The target is Mpv17-like protein 2 from Protostomia.

Target sequence: MSASKVMLKLDTLFTKYLLTTNVVTCGALLGIGDALVQGMNIAMTKDKKENFDYARTGRMIVIGLSLGPFNHYWYALLDKVIKGNSGKAVLHKILSDQFIAGPFFCSTFLCGLSFLEGKGMEGAIQEWKDKFLGIYFVDWMFWPAAQFVNFKFVPGKFRVAYVSTATLIWNSFLSYAKHRHVSPTEEDFR

Starting minibinder sequence: MSITEILELFHRYQQIVFIFLIKDIPKDDGDPDDILLVIIFKSFYNPLYDYYYKKEEKKEKEEQ

The two are predicted to dock like this:
Amino acid sequence: MSASKVMLKLDTLFTKYLLTTNVVTCGALLGIGDALVQGMNIAMTKDKKENFDYARTGRMIVIGLSLGPFNHYWYALLDKVIKGNSGKAVLHKILSDQFIAGPFFCSTFLCGLSFLEGKGMEGAIQEWKDKFLGIYFVDWMFWPAAQFVNFKFVPGKFRVAYVSTATLIWNSFLSYAKHRHVSPTEEDFR
Amino acid sequence: MSITEILELFHRYQQIVFIFLIKDIPKDDGDPDDILLVIIFKSFYNPLYDYYYKKEEKKEKEEQ
Repeated sequence: MSASKVMLKLDTLFTKYLLTTNVVTCGALLGIGDALVQGMNIAMTKDKKENFDYARTGRMIVIGLSLGPFNHYWYALLDKVIKGNSGKAVLHKILSDQFIAGPFFCSTFLCGLSFLEGKGMEGAIQEWKDKFLGIYFVDWMFWPAAQFVNFKFVPGKFRVAYVSTATLIWNSFLSYAKHRHVSPTEEDFR
Repeated sequence: MSITEILELFHRYQQIVFIFLIKDIPKDDGDPDDILLVIIFKSFYNPLYDYYYKKEEKKEKEEQ
């Protein structure tokens, strides 16, 4: 298949089948991101008995597929309510994302992963109470600047793909930071 | 590249974003309230950066 035919197929996916494309992209990239984080952790840890956890990657894919529709409709709503990419529009989109979507994604990752691990509703709530504020506030170091690029320069149809890629990069950094130190920090995945 | 150096890079990127927002808002018939909102956002962000930078710097010194 030539490069021009690949580009036409990609354009069709991002125009005609945007919801399906965003859901699959979000699930796939979160799954790939988890696999890369696990691979990096195995390579960086001095414990040679560390094993790849396929069930964890599967749970991450399920979380990603579940968040895909929310991401799709959230960015569609933001672009409908707050039009354009002026400084005012971008500011309002960033702050709306940080105060509405940010808490939702952090909570879904924490509660969703705990529930899929079989810890039940009580375990999910306890994990949230233990980690939510730490994860939410550390995300402020990266996500406002990353979302500035998203809302200023990225076309609306690619916003979910952009965010999923940025999540992979950010989660990789957080895993790297965790393994540079003997004590765990409050970093977690988004 | 150390963790504190990477955090410093993210911080510089965020400061550039604040500058762009402050300059771009008046060009688009910006409300002075939106410039105030950027200043409040910056006043919230900067202490958070200082906290995480110092936390990581302390951990790096304890590992030496």

All structures and binding effects described here are computed predictions, and none comes from an experiment.

## Mutant 1: I6P and L7F

In the binder's first helix, Ile6 packs against target Phe173, while Leu7 only grazes that ring. Together, the substitutions are predicted to destabilize the complex severely, and the starting design remains the parent. No reliable binding pose emerges. Proline lacks the backbone NH needed for helical hydrogen bonding and may distort the helix, but its effect cannot be separated from that of the bulkier Phe7.

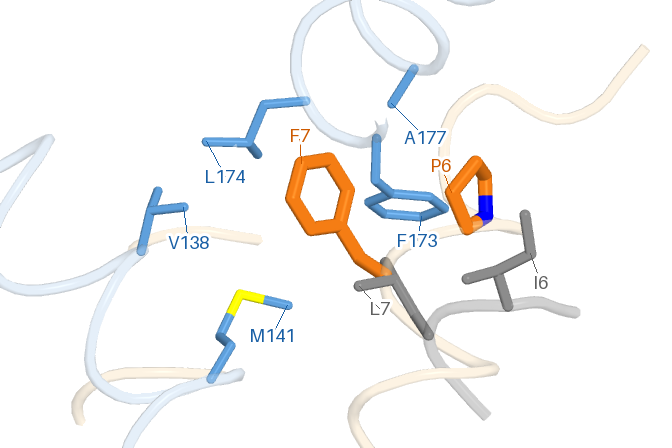
The I6P and L7F sites near target Met141, Phe173 and Leu174, with old side chains in gray, new ones in orange and target residues in blue. Throughout, dashed lines are the polar contacts of just the one model drawn; only those that persist from model to model count as bonds in the text.

## Mutant 2: E60R

Binder Glu60, near the end of the second helix, makes marginal contact with target His181. Predicted affinity is much lower with arginine, so the parent is kept. The mutant has no dependable pose. Reversing the charge close to target Arg180 could cause repulsion, although the parent's faint contact does not explain so large an effect.

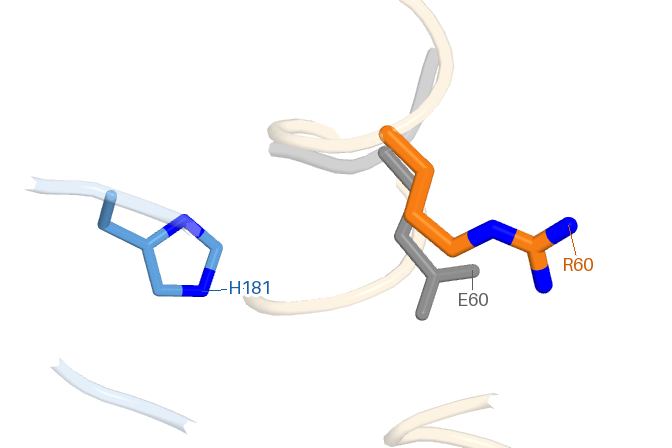
E60R beside target His181.

## Mutant 3: F10I

Phe10, in the binder's first helix, sits against an aromatic cluster of target Phe142, Trp170 and Phe173. The substitution is predicted to be harmful and is not retained. Ile10 merely brushes target Met141 and Trp170, and binder Leu48 and Tyr49 lose their packing on Met141. Isoleucine is hydrophobic too, but it probably lacks the reach and flat surface to fill this site.

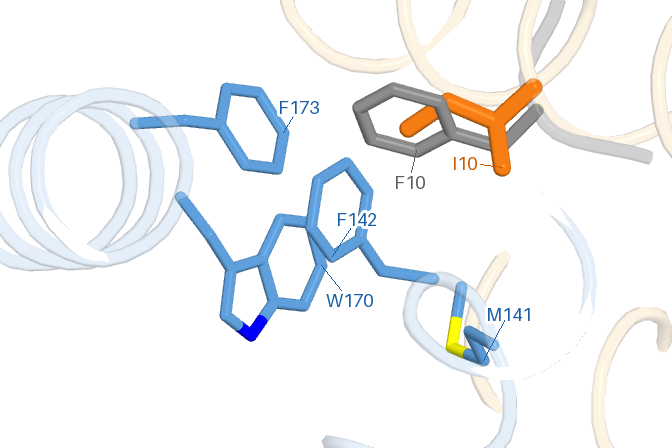
F10I among target Met141, Phe142, Trp170 and Phe173.

## Mutant 4: D24H

Asp24, late in the binder's first helix, packs on target Gly87, hydrogen-bonds to its backbone and forms a salt bridge with target Lys152. Histidine is predicted to destabilize the complex strongly, leaving the parent in place. No trustworthy pose is obtained. A largely neutral ring may be a poor replacement for a carboxylate beside a backbone NH and a lysine.

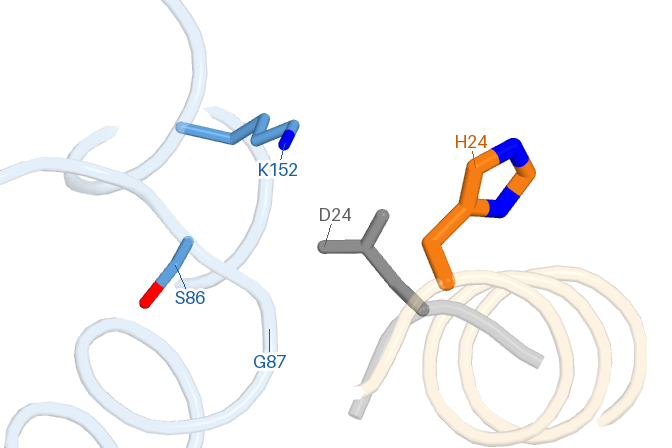
D24H, laid onto the parent's pose, with target Ser86, Gly87 and Lys152.

## Mutant 5: D24S

A small polar residue now replaces the same binder aspartate, the partner of target Gly87 and Lys152. Predicted affinity is again far lower, and the parent is unchanged. This mutant also lacks a reliable pose. Because serine is small, crowding is an unlikely common cause, and the missing negative charge is a more plausible one.

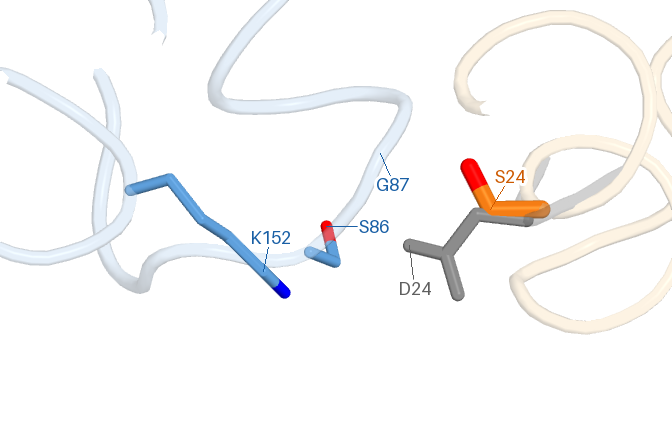
D24S near target Ser86, Gly87 and Lys152.

## Mutant 6: D28N

Binder Asp28, at the end of the first helix, packs against and hydrogen-bonds to Ser86 in a target loop. The amide is predicted to be harmless but offers no gain, so it is not adopted. Asn28 has no persistent target contact. Binder Asp24 loses its salt bridge to target Lys152, while binder Phe20 gains packing on that lysine. Neither the Ser86 contact nor the salt bridge itself appears essential, so a broken bridge alone probably does not explain the results at position 24.

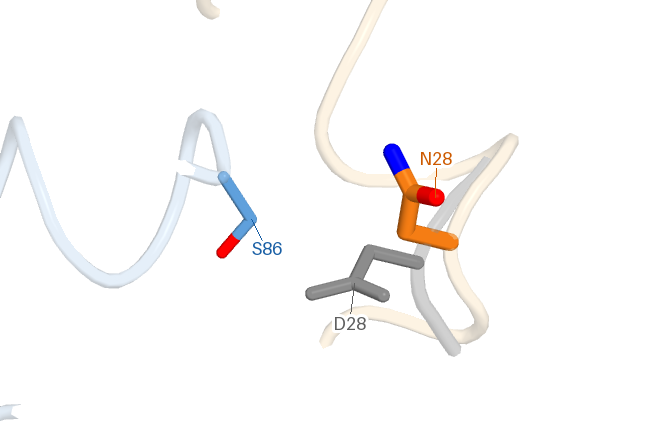
D28N beside target Ser86.

## Mutant 7: Y49H and E60D

Both substitutions lie in the binder's second helix, where Tyr49 packs on target Met141 and Glu60 lightly touches target His181. The pair is predicted to be very harmful and is discarded. The modelled pose is too uncertain to assign contacts. Histidine offers methionine less hydrophobic surface and aspartate shortens the acid's reach, so either could contribute.

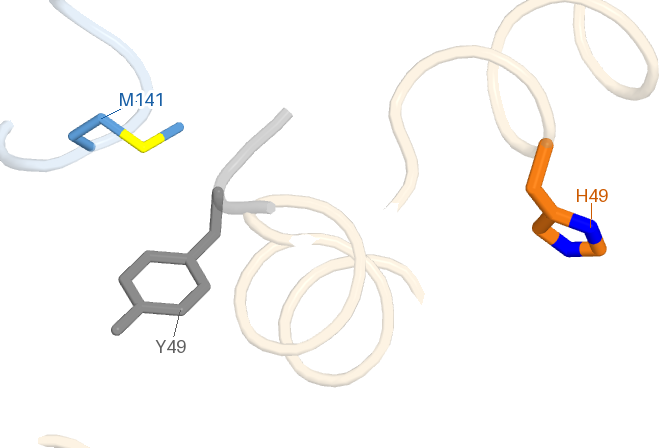
Y49H, laid onto the parent's pose, with target Met141.

## Mutant 8: L21V

Leu21, in the binder's first helix, lies against target Gly87, Val90, Leu91 and Phe148. With valine, predicted affinity falls sharply, and the parent stands. No dependable pose is found. The shorter side chain probably cannot span this hydrophobic patch, and its branching at the beta carbon is less favorable in a helix.

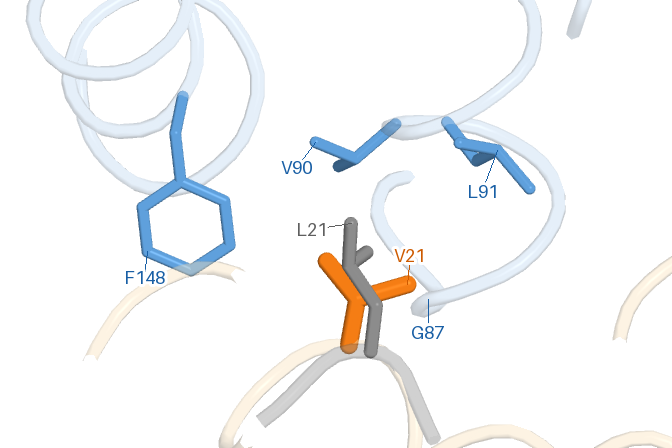
L21V with target Gly87, Val90, Leu91 and Phe148.

## Mutant 9: L48I

From the binder's second helix, Leu48 packs on target Phe137, Trp140 and Met141. Its isomer is predicted to destabilize the complex and is not carried forward. Ile48 keeps the aromatic partners but loses Met141, as do binder Tyr45 and Tyr49. New contacts, including binder Leu7 with Met141 and binder Phe41 with target Leu91, apparently do not compensate. Side-chain shape seems to matter here even when volume is unchanged.

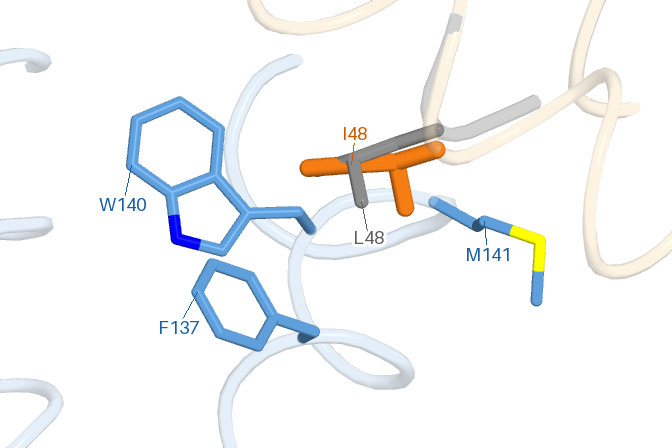
L48I against target Phe137, Trp140 and Met141.

## Mutant 10: D24E and E56Y

Binder Asp24 engages target Gly87 and Lys152, while Glu56, in the second helix, hydrogen-bonds to target His181. This combination is predicted to stabilize the complex, and it becomes the parent.

Glu24 keeps the negative charge but only skims Gly87. Tyr56 packs on Val182 and Pro184 in the target loop that follows His181. Binder Ile3 also gains Val182 and binder Phe20 gains Lys152, whereas binder Lys59 and Glu63 release His181. An aromatic ring covering nonpolar loop residues is a plausible source of the gain, but neither substitution is tested alone.

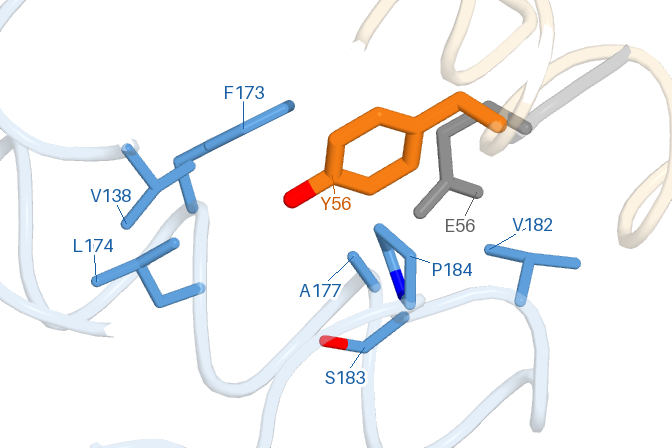
E56Y near target Ala177, Val182, Ser183 and Pro184.

## Mutant 11: F20L

In the new parent, Phe20 of the binder's first helix packs on target Phe148 and Lys152. Leucine is predicted to be strongly harmful and is rejected. Leu20 retains Phe148 but not Lys152, and at the far end of the interface binder Ile3 and Tyr56 both lose target Val182. The broader ring may be needed to cover both partners and hold the helix in position.

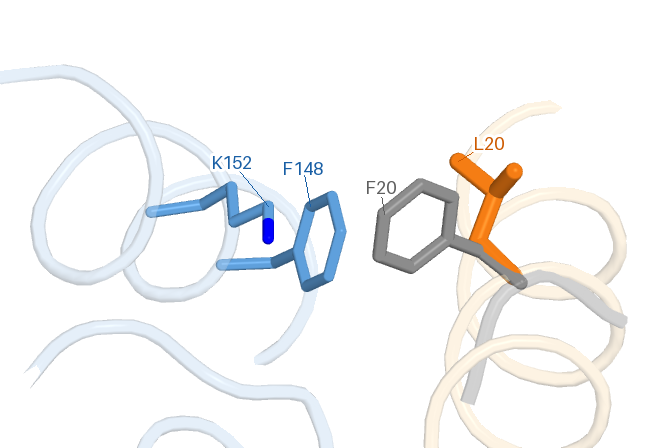
F20L beside target Phe148 and Lys152.

## Mutant 12: E24Y

Binder Glu24 has only a glancing contact with target Gly87. Predicted affinity is much lower with tyrosine, and glutamate stays. The mutant yields no reliable pose. Histidine, serine and tyrosine differ widely in size but all remove the acid, which suggests a preference for negative charge near target Lys88 and Lys152. The direct contacts of Glu24 do not account for this sensitivity.

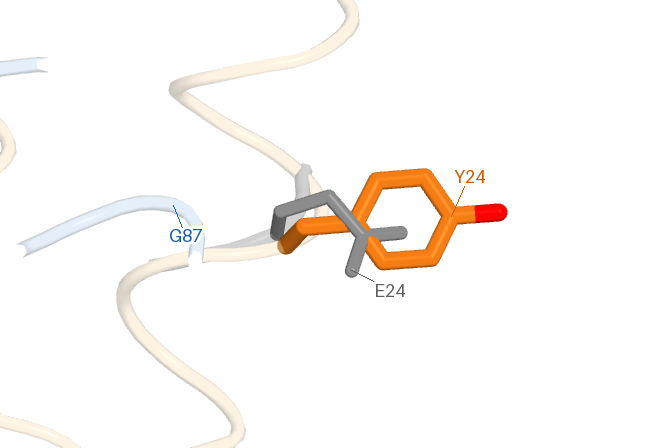
E24Y, laid onto the parent's pose, with target Gly87.

## Mutant 13: E60D

In the current parent, binder Glu60 forms a salt bridge with target Arg180 and packs on target Val182. Shortening it is predicted to destabilize the complex, so the parent is retained. Asp60 instead packs on and hydrogen-bonds to target His181, and binder Ile3 and Tyr56 lose Val182. Charge alone seems insufficient, probably because glutamate's extra methylene is needed to reach the arginine.

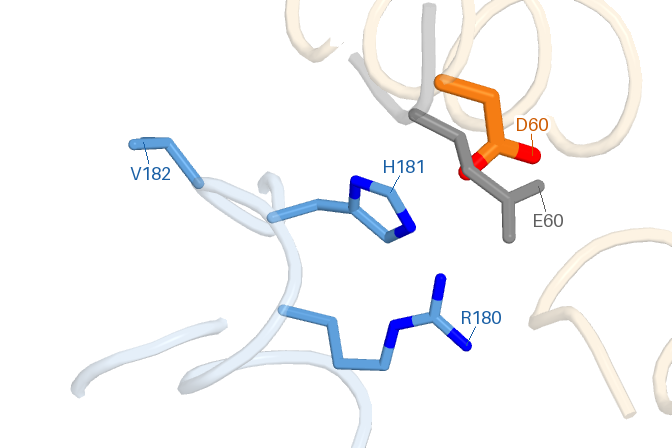
E60D with target Arg180, His181 and Val182.

## Mutant 14: Y45S

Tyr45, midway along the binder's second helix, rests on target Met141. Serine is predicted to be highly harmful and is not kept. Ser45 makes no lasting target contact. Binder Gln14 shifts toward target Trp140 and Pro144, while binder Leu21 and Leu37 lose target Leu91. Removing the ring probably leaves a gap that alters how both helices sit.

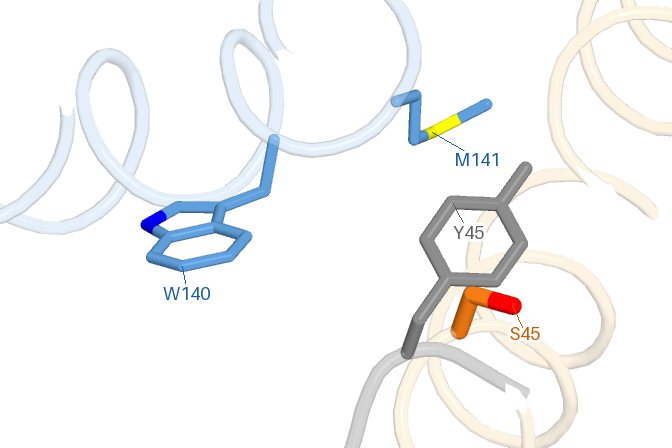
Y45S near target Trp140 and Met141.

## Mutant 15: E60P

Proline replaces the binder glutamate that pairs with target Arg180 and lies against Val182. Predicted affinity is lower, and the parent carries on. Pro60 makes only slight contact with Arg180, and binder Ile3 and Tyr56 again lose Val182. Proline may fray the helix end, but like arginine and aspartate it also fails to supply a long acidic side chain, the likely shared shortcoming.

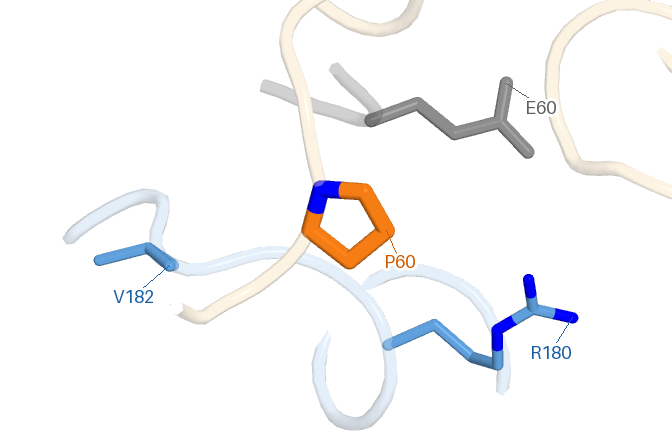
E60P beside target Arg180 and Val182.

## Mutant 16: I25Y and D34Y

Ile25, in the binder's first helix, packs on target Gly87. Asp34, early in the second helix, packs on target Lys88 and hydrogen-bonds to target His92. The paired tyrosines are predicted to destabilize the complex, and neither is adopted.

Tyr25 reaches target Lys88 and Leu91, but Tyr34 finds no steady partner. Binder Leu37, Val38 and Phe41 lose target Leu95, Leu91 and Ile94, respectively. Either the bulk of Tyr25 or the loss of the polar anchor at position 34 could displace the second helix.

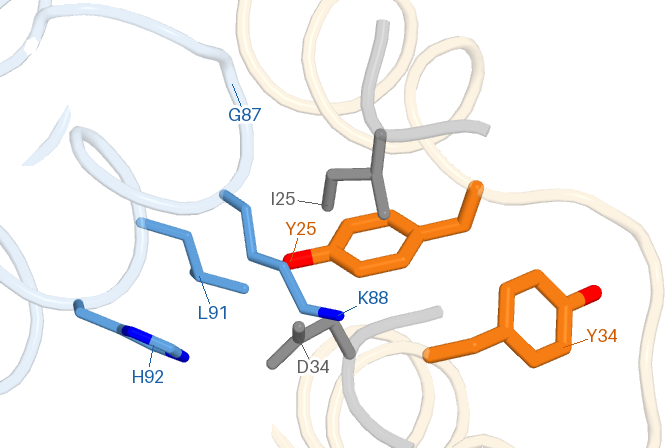
I25Y and D34Y with target Gly87, Lys88, Leu91 and His92.

## Mutant 17: I3V

Ile3, at the start of the binder's first helix, packs on target Phe173, Tyr176, Ala177 and Val182. Valine is predicted to be helpful, and this mutant becomes the parent. Val3 keeps those partners and adds target Arg180. The backbone of binder Met1 hydrogen-bonds to Tyr176, binder Ile6 packs on the same ring, and binder Tyr13 hydrogen-bonds to the backbone of target Ala145. Removing a methyl group may let the helix settle closer to the target.

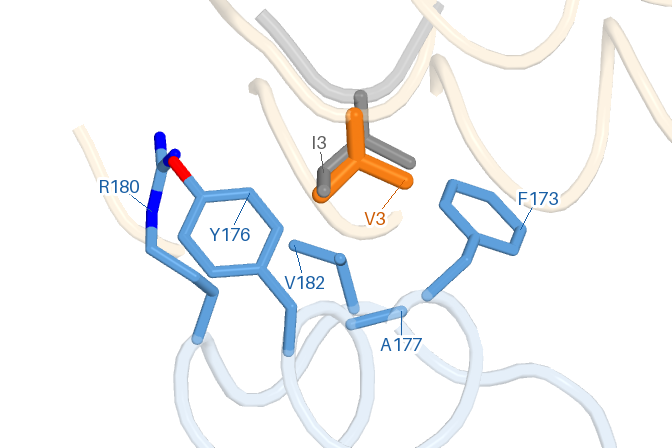
I3V among target Phe173, Tyr176, Ala177, Arg180 and Val182.

## Mutant 18: V17I and Y56E

Val17, in the binder's first helix, packs on target Ala145 and Phe148, and binder Tyr56 covers target Val182 and Pro184. Predicted affinity is far lower for the pair, so the parent is kept.

Ile17 has the same partners as valine, while Glu56 trades the loop packing for its original hydrogen bond to target His181. Binder Val3, Ile6 and Leu7 lose target Val182, Tyr176 and Met141, respectively. This is consistent with a useful role for Tyr56, although added bulk at position 17 could also unseat the helix.

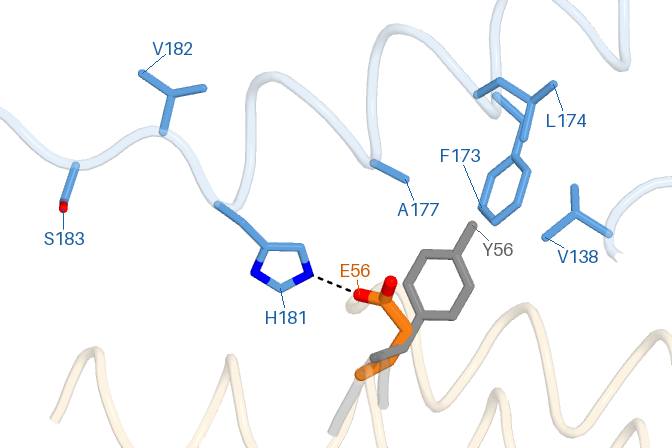
Y56E near target Ala177, His181, Val182 and Ser183.

## Final design

The best design is mutant 17, which carries I3V, D24E and E56Y and has much higher predicted affinity than the starting design.

Final sequence: MSVTEILELFHRYQQIVFIFLIKEIPKDDGDPDDILLVIIFKSFYNPLYDYYYKKYEKKEKEEQ

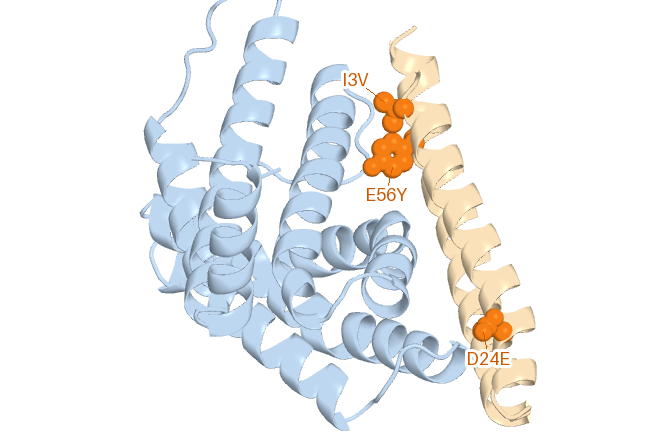
The final complex, with the target in pale blue, the binder in pale orange and side chains that differ from the start as orange spheres.

## What the predictions favor

The predictions favor two binder helices with closely fitted nonpolar side chains. On the first, these are a compact valine at position 3 against target Phe173, Tyr176 and Ala177, an aromatic ring at 10 against Phe142, Trp170 and Phe173, another at 20 over Phe148 and Lys152, and leucine at 21 beside Gly87 and Leu91. On the second, binder Tyr45 and Leu48 suit the target surface around Phe137, Trp140 and Met141. Binder Leu37, Val38, Phe41, Phe44 and Tyr52 extend the modelled packing but are untested.

At the ends of the interface, the predictions favor an acid at binder position 24 and glutamate at 60, within reach of target Arg180. Tyrosine at binder position 56, over target Val182 and Pro184, also appears favorable, though it is only ever changed alongside another residue. The acid at 28 appears dispensable.

The changes to avoid are shrinking the binder's aromatic residues at 10, 20 and 45, replacing Leu21 or Leu48 with beta-branched residues, removing the acid at 24, and altering the length or charge of Glu60.